Client: My target is the transcriptional repressor NrdR from Heyndrickxia coagulans: MEETPLIVVKKDGNREEFNREKILRGLIKACEKRPVSLDQLEKISMEIEKEIRRQGYTEVSSTLIGEMVMDRLSKVDEVAYVRFASVYRQFKDLNVFLDELKELLNKNA

The starting binder is this nanobody: QVQLVESGGGLVQAEGSLRLSCLVSGDIQGLPRAGWYRQAPGKQREFVARIGYSGDTNYADSVRGRFTISKDNSKKTLYLQMGSLQPEDTAVYYCRLEYGEGYWGQGTQVTVSS

Here is the predicted structure of the unmutated complex.
């Protein structure tokens, strides 16, 4: 039986095997005390893996995975999105971070 | 490395239309979350529009209904269709790719005359 390996390429160039549970743990942490169910988070992690594999990637950047997580979180819970983005992107430009917050405020219009 | 090149700016009369393009090149998988920002003389840069990885869009109130953001994943190109342009839309328009720390283009000037 053959299983196609999926490799994550980190920002420093290091490689590790794709681990959906790592994505799920990050989602759980970002959604702590938020009205988001564990079932929702498990579905998000599974959908991200499915999308990566459907695209045919054998190697995927950790940066792309992070963007896919943030895209899903932005539709689920704005506070969880901000928590995840603040840790994941290491914002060096505060104006970029402020723009993200302005977008969240505009969603209520 | 990733590079962003804007095009399509220029001079247009009020009520006119322009289409901006942003070509993304370099070592990138797909088109992550991306958007357009603008900066008028003497003002702070402001958000204009954003399109998510899966294609959902968001707009600043000042442009909602007049501007349309879109993308072509196969061409790695982001677009901004600007309609019903007014003099207050005059600015340098920047595309931004939210990949890693983020990438900015060098900007394209849009000037709307009355």
């Amino acid at each position: 039986m053959e299983e196609t390996p999926l490799i994550v390429v980190k920002k420093d160039g290091n490689r590790e095997e794709f681990n959906r549970e790592k994505i799920l743990r990050g989602l759980i942490k970002a959604c702590e005390k938020r009205p988001v169910s564990l079932d929702q988070l498990e579905k998000i992690s599974m959908e991200i893996e499915k999308e990566i594999r459907r695209q045919g990637y054998t190697e995927v950047s950790s940066t792309l995975i992070g963007e896919m997580v943030m895209d899903r979180l932005s539709k689920v819970d704005e506070v969880a999105y901000v928590r995840f983005a603040s840790v994941y992107r290491q914002f060096k430009d505060l104006n970029v971070f402020l723009d993200e917050l302005k977008e969240l405020l505009n969603k209520n219009a | 490395q990733v590079q962003l090149v804007e095009s399509g700016g220029g001079l247009v009369q009020a009520e006119g239309s322009l289409r901006l393009s942003c070509l993304v090149s370099g070592d990138i998988q797909g088109l992550p979350r991306a958007g357009w920002y603008r900066q008028a003389p003497g003002k702070q840069r402001e958000f204009v529009a954003r399109i998510g990885y899966s294609g959902d869009t968001n707009y600043a109130d000042s442009v909602r209904g007049r501007f349309t953001i879109s993308k072509d994943n196969s061409k790695k190109t982001l677009y901004l269709q600007m309609g019903s342009l007014q003099p207050e839309d005059t600015a340098v328009y920047y595309c931004r790719l939210e990949y890693g720390e983020g990438y900015w283009g060098q900007g394209t000037q849009v000037t709307v005359s009355s």

What is the site like?

Consultant: It is mostly helical. The target's hydrophobic Val60, Leu64 and Met68 lie among acidic Glu51, Glu67, Asp71, Glu100 and Glu103 and basic Lys75 and Arg89. Numbering is sequential along each chain, without an antibody scheme. All structures and binding outcomes here are computed rather than measured. The starting nanobody cannot be placed reliably on the target.

Client: What does the first step, Ser54Thr in CDR2, do?

Consultant: Predicted binding is about the same. Threonine keeps the hydroxyl and adds a methyl, but the pose remains uncertain. The starting design stays as the parent sequence, which only an improvement replaces.

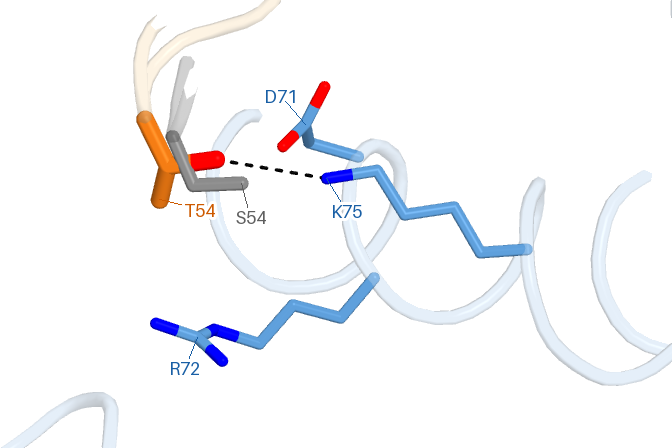
Ser54Thr near target Asp71, Arg72 and Lys75, with the old side chain gray, the new one orange and target residues blue. Throughout, dashed lines are the polar contacts of just the one model drawn; a bond that most other predictions lack is treated as absent in the text.

Client: And Arg33Leu in CDR1?

Consultant: It is predicted to bind worse. A positive charge gives way to a hydrophobic group, though neither version has dependable contacts to explain the result.

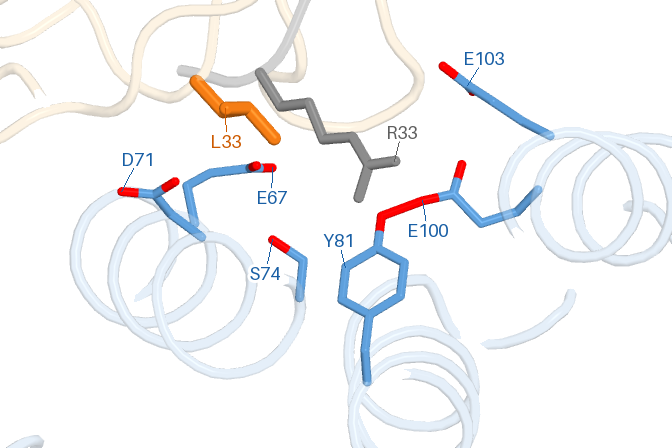
Arg33Leu with target Glu67, Tyr81 and Glu100.

Client: What about Ser54Tyr with Asn58Glu, both in CDR2?

Consultant: Expected affinity hardly changes. The added ring and negative charge leave the placement unresolved, and neither is kept.

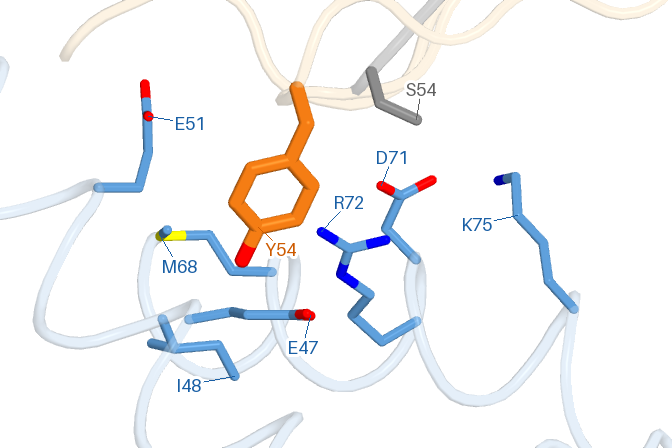
Ser54Tyr with target Met68, Asp71 and Arg72.

Client: Asp56Gln, in the same loop?

Consultant: Neutralizing this acid is predicted to leave binding much as it is, still without a clear pose.

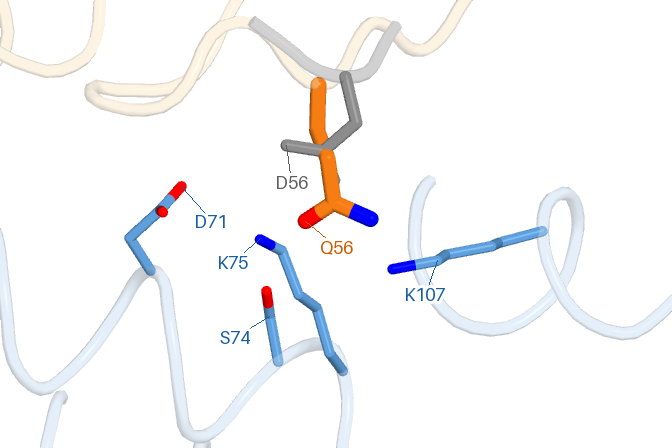
Asp56Gln with target Asp71 and Lys75.

Client: How does Arg33Tyr fare?

Consultant: It is expected to reduce affinity. There are no trustworthy contacts, but since leucine also loses ground, arginine's charge or reach may matter.

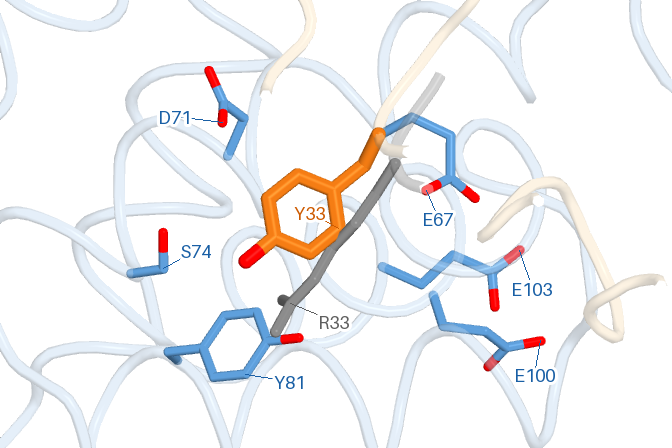
Arg33Tyr with target Glu67, Tyr81 and Glu100.

Client: And Gly52Asn in CDR2?

Consultant: The variant is predicted to bind about equally well. Adding a small amide does not settle the pose, so glycine stays.

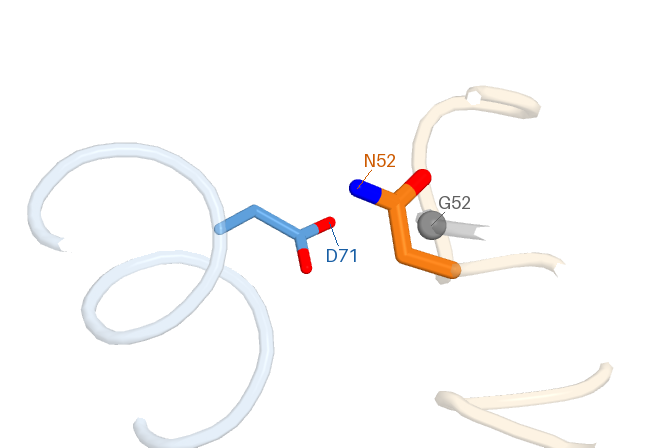
Gly52Asn beside target Asp71.

Client: What of Gln29Arg in CDR1 with Asp56Glu?

Consultant: The pair is predicted to impair binding. One mutation adds positive charge and the other lengthens an acid; their effects cannot be separated.

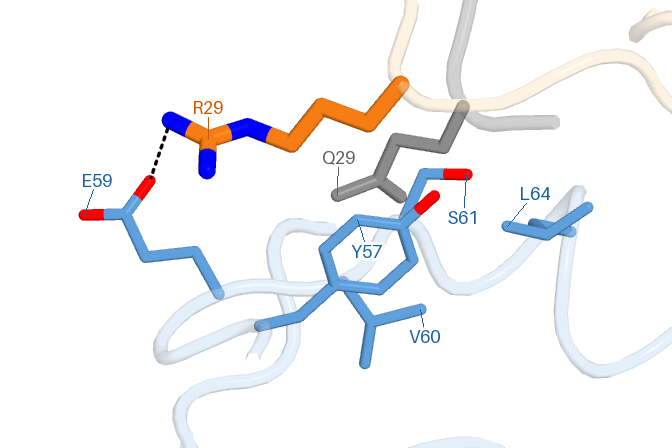
Gln29Arg with target Tyr57, Glu59 and Val60.

Client: Arg96Ala, in CDR3?

Consultant: This is expected to be a weaker binder. A long, charged side chain shrinks to a methyl, but the uncertain placement offers no explanation.

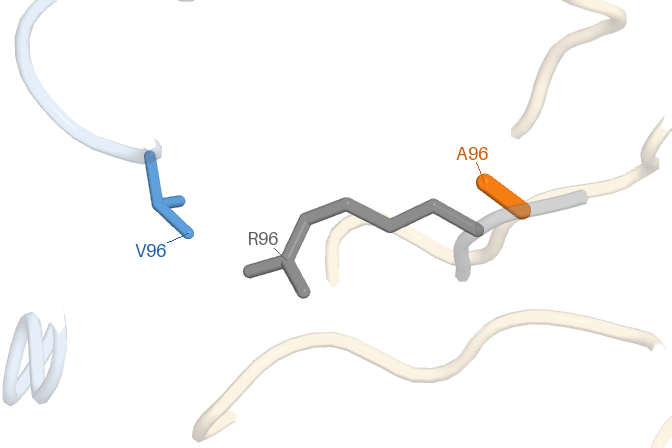
Arg96Ala beside target Val96.

Client: How about Gln29Leu with Tyr53Lys in CDR2?

Consultant: Together they are expected to reduce affinity. Losing either the amide or the aromatic ring could be responsible, and no reliable pose tells us which.

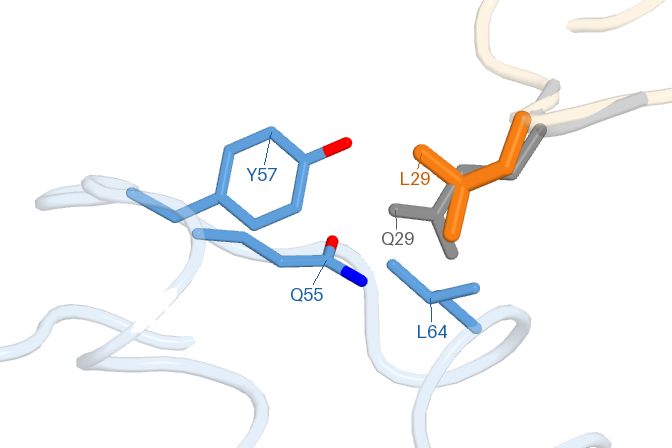
Gln29Leu with target Gln55, Tyr57 and Leu64, the old binder overlaid on the new pose.

Client: And Arg50Tyr in CDR2 with Tyr99Phe in CDR3?

Consultant: That design is predicted to bind worse. It gives up a charge at one position and a hydroxyl at the other, with contacts still undefined. The parent sequence remains the original.

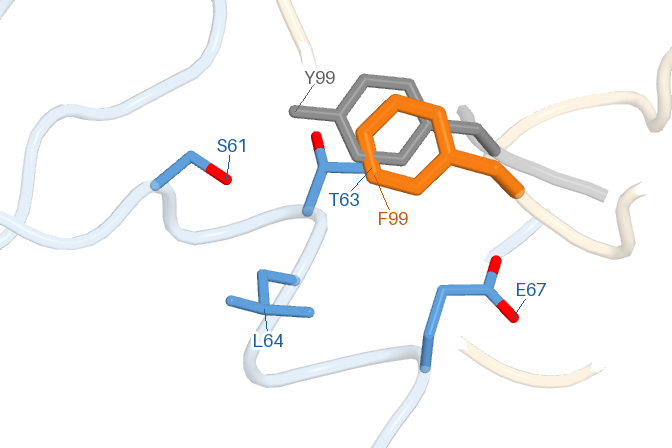
Tyr99Phe with target Thr63, Leu64 and Glu67.

Client: What does Gly102Ser in CDR3 do?

Consultant: It is predicted to bind far better and becomes the parent sequence. The nanobody now has a defined pose, yet Ser102 makes no consistent contact with the target. Serine allows less backbone freedom than glycine, so it may help indirectly by shaping CDR3.

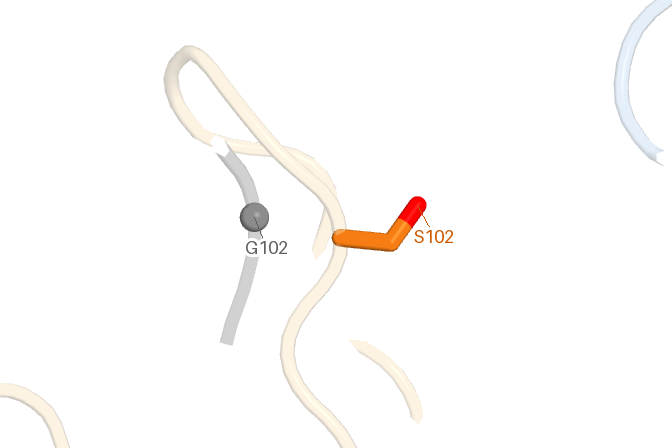
Gly102Ser, with no target residue near enough to draw.

Client: From there, Gly30Pro in CDR1 with Glu98Leu in CDR3?

Consultant: This step is predicted to impair binding. Leu98 still rests against target Arg89 and avoids glutamate's likely repulsion from target Glu100 and Glu103, but forfeits the salt bridge to Arg89. Pro30 reaches target Gln55, where glycine had no lasting partner. Meanwhile, binder Gln29 loses its hold on target Glu59, Val60 and Ser61. These losses seem to outweigh new hydrogen bonds from binder Ser54 and Tyr99.

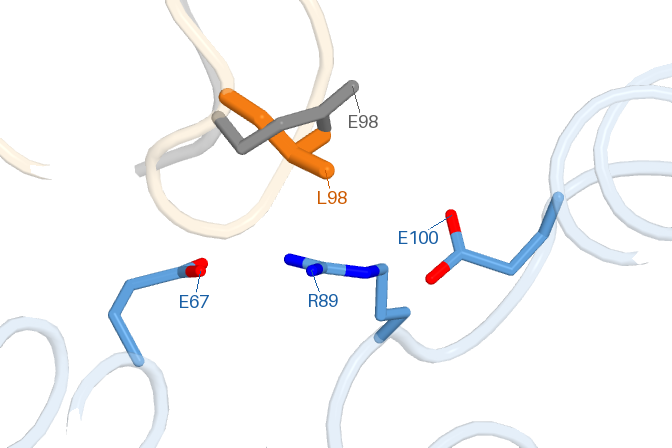
Glu98Leu with target Glu67, Arg89 and Glu100.

Client: What about Tyr99Trp with Gly100Lys, in CDR3?

Consultant: The result is expected to be a far weaker binder. In the parent sequence, Tyr99 lies against target Thr63 and Leu64, and the Gly100 backbone hydrogen-bonds to target Glu67. With both enlarged, the pose becomes unreliable, perhaps because the loop no longer fits against the helix.

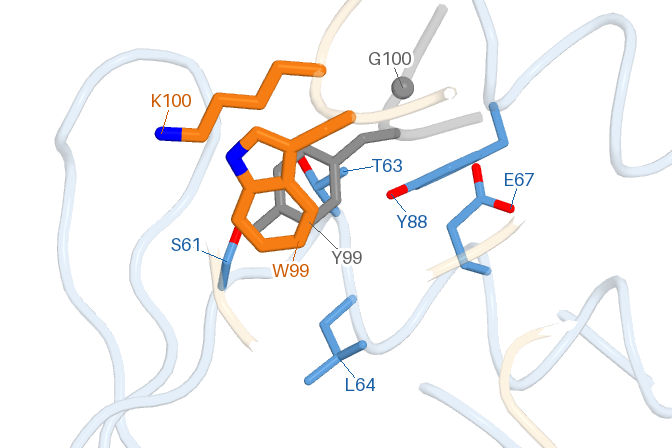
Tyr99Trp and Gly100Lys with target Thr63, Leu64 and Glu67.

Client: And Gln29Trp with Tyr53His?

Consultant: They are expected to reduce affinity sharply. Binder Gln29 normally nestles against target Tyr57, Val60 and Leu64 and hydrogen-bonds to the backbone of Glu59 and Ser61. Binder Tyr53 covers target Glu51, Leu64 and Met68. The variant has no convincing placement. Tryptophan cannot reproduce an amide's bonding and histidine offers less hydrophobic surface, so either may contribute.

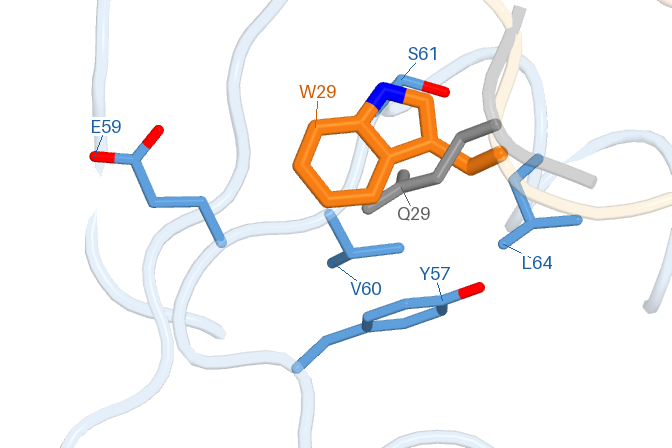
Gln29Trp with target Tyr57, Glu59, Val60 and Ser61.

Client: How do Asn58Arg and Gly100Arg fare?

Consultant: The nanobody is predicted to bind worse. Its residue 58 shifts its packing and hydrogen bond from target Asn108 to Lys107. Binder Arg100 keeps the backbone bond to target Glu67 but brings positive charge near target Lys11, a plausible source of repulsion.

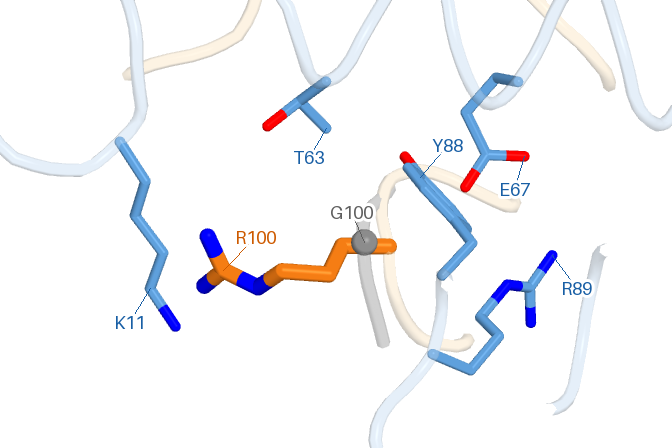
Gly100Arg with target Lys11 and Glu67.

Client: What about Gly30Ala with Pro32Ser, in CDR1?

Consultant: They are expected to enhance affinity, and both join Ser102 in the parent sequence. Alanine meets target Leu64, a hydrophobic contact glycine lacked, while Ser32 keeps proline's contact with target Glu67 but leaves Leu64. New hydrogen bonds link the binder's Gln29 backbone, Arg33 and Tyr53 to target Tyr57, Tyr81 and Glu51, respectively. The loops may seat better, though neither mutation can be credited alone.

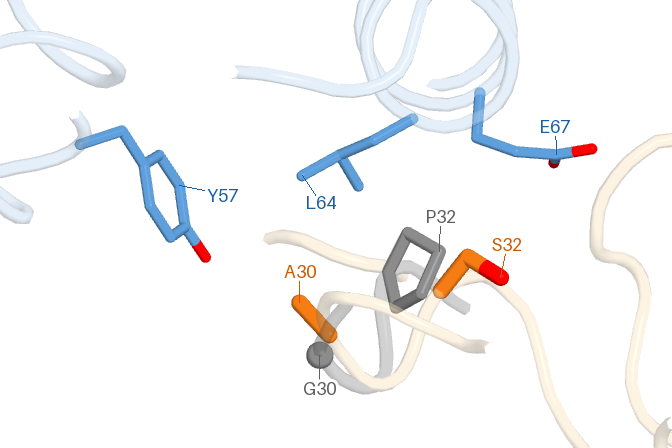
Gly30Ala and Pro32Ser with target Tyr57, Leu64 and Glu67.

Client: And Ser32Asn with Glu98Gln?

Consultant: This step is predicted to impair binding severely. Asn32 adds a hydrogen bond to target Glu67, and Gln98 makes one to target Glu100. However, residue 98 loses both its packing and its salt bridge with target Arg89, and binder Ser54 lets go of target Asp71. Gains elsewhere, including a salt bridge from binder Glu101 to target Lys92, apparently cannot compensate.

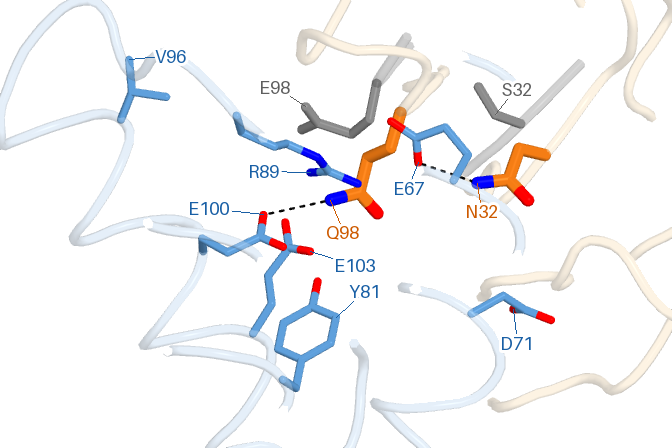
Ser32Asn and Glu98Gln with target Glu67, Arg89 and Glu100.

Client: What does Arg96Gly do?

Consultant: It is expected to give a weaker binder. Arginine only grazes target Glu100, glycine has no stable contact, and CDR3 even gains bonds to target Gln90 and Lys92, so the contacts explain little. Since alanine also fares worse here, arginine may support the loop's shape.

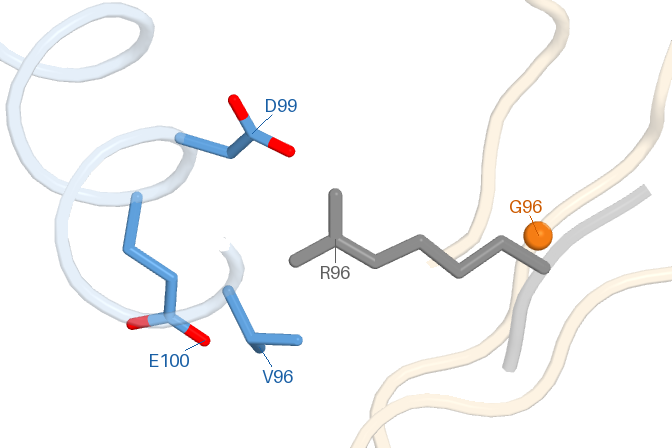
Arg96Gly with target Val96, Asp99 and Glu100.

Client: And Tyr53Ser with Tyr99His?

Consultant: That variant is predicted to bind far worse. Ser53 still touches target Met68 and hydrogen-bonds to Asp71 and Arg72, but loses Glu51 and Leu64. His99 keeps only target Thr63. Binder Gln29 also leaves target Leu64, and binder Ser54 loses its bonds to target Asp71 and Lys75. Uncovering the hydrophobic Leu64 is a likely part of the cost.

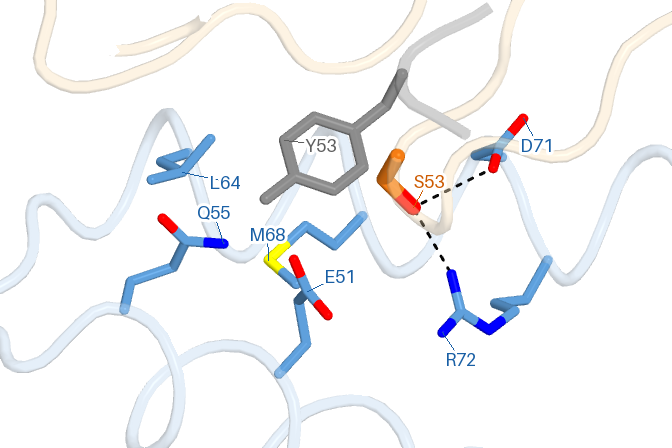
Tyr53Ser with target Glu51, Leu64, Met68 and Asp71.

Client: Which design is best overall?

Consultant: The one carrying Gly30Ala, Pro32Ser and Gly102Ser: QVQLVESGGGLVQAEGSLRLSCLVSGDIQALSRAGWYRQAPGKQREFVARIGYSGDTNYADSVRGRFTISKDNSKKTLYLQMGSLQPEDTAVYYCRLEYGESYWGQGTQVTVSS

It is predicted to bind far better than the start, with moderate confidence in the modelled interface.

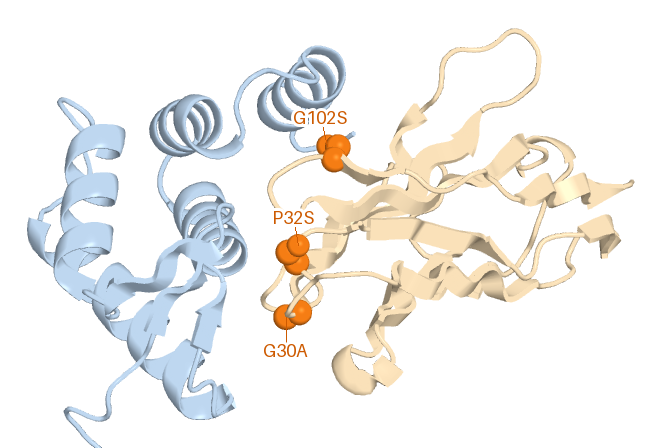
The final complex, with the target pale blue, the binder pale orange and side chains that differ from the start as orange spheres.

Client: So what does this target want from a binder?

Consultant: The predictions favor surrounding target Leu64 with aromatic Tyr53 and Tyr99, small Ala30, and Gln29, whose amide also bonds to the target's strand backbone. Around that patch, they favor complementary charges: binder Arg33 with target Glu100, Arg50 with target Glu103, Glu98 with target Arg89, and Asp56 with target Lys75, although neutralizing Asp56 makes little difference in the starting design.

Small residues complete the modelled fit. Binder Ser54 hydrogen-bonds to target Asp71 and Lys75, binder Ser32 and Gly100 meet target Glu67, and Ser102 seems to help from outside the interface.

The predictions argue against removing the binder's Arg33 or Arg96. Less certainly, because these mutations come in pairs, they disfavor replacing its Gln29, shrinking its interface tyrosines, neutralizing Glu98 or putting a long, positive side chain at its position 100.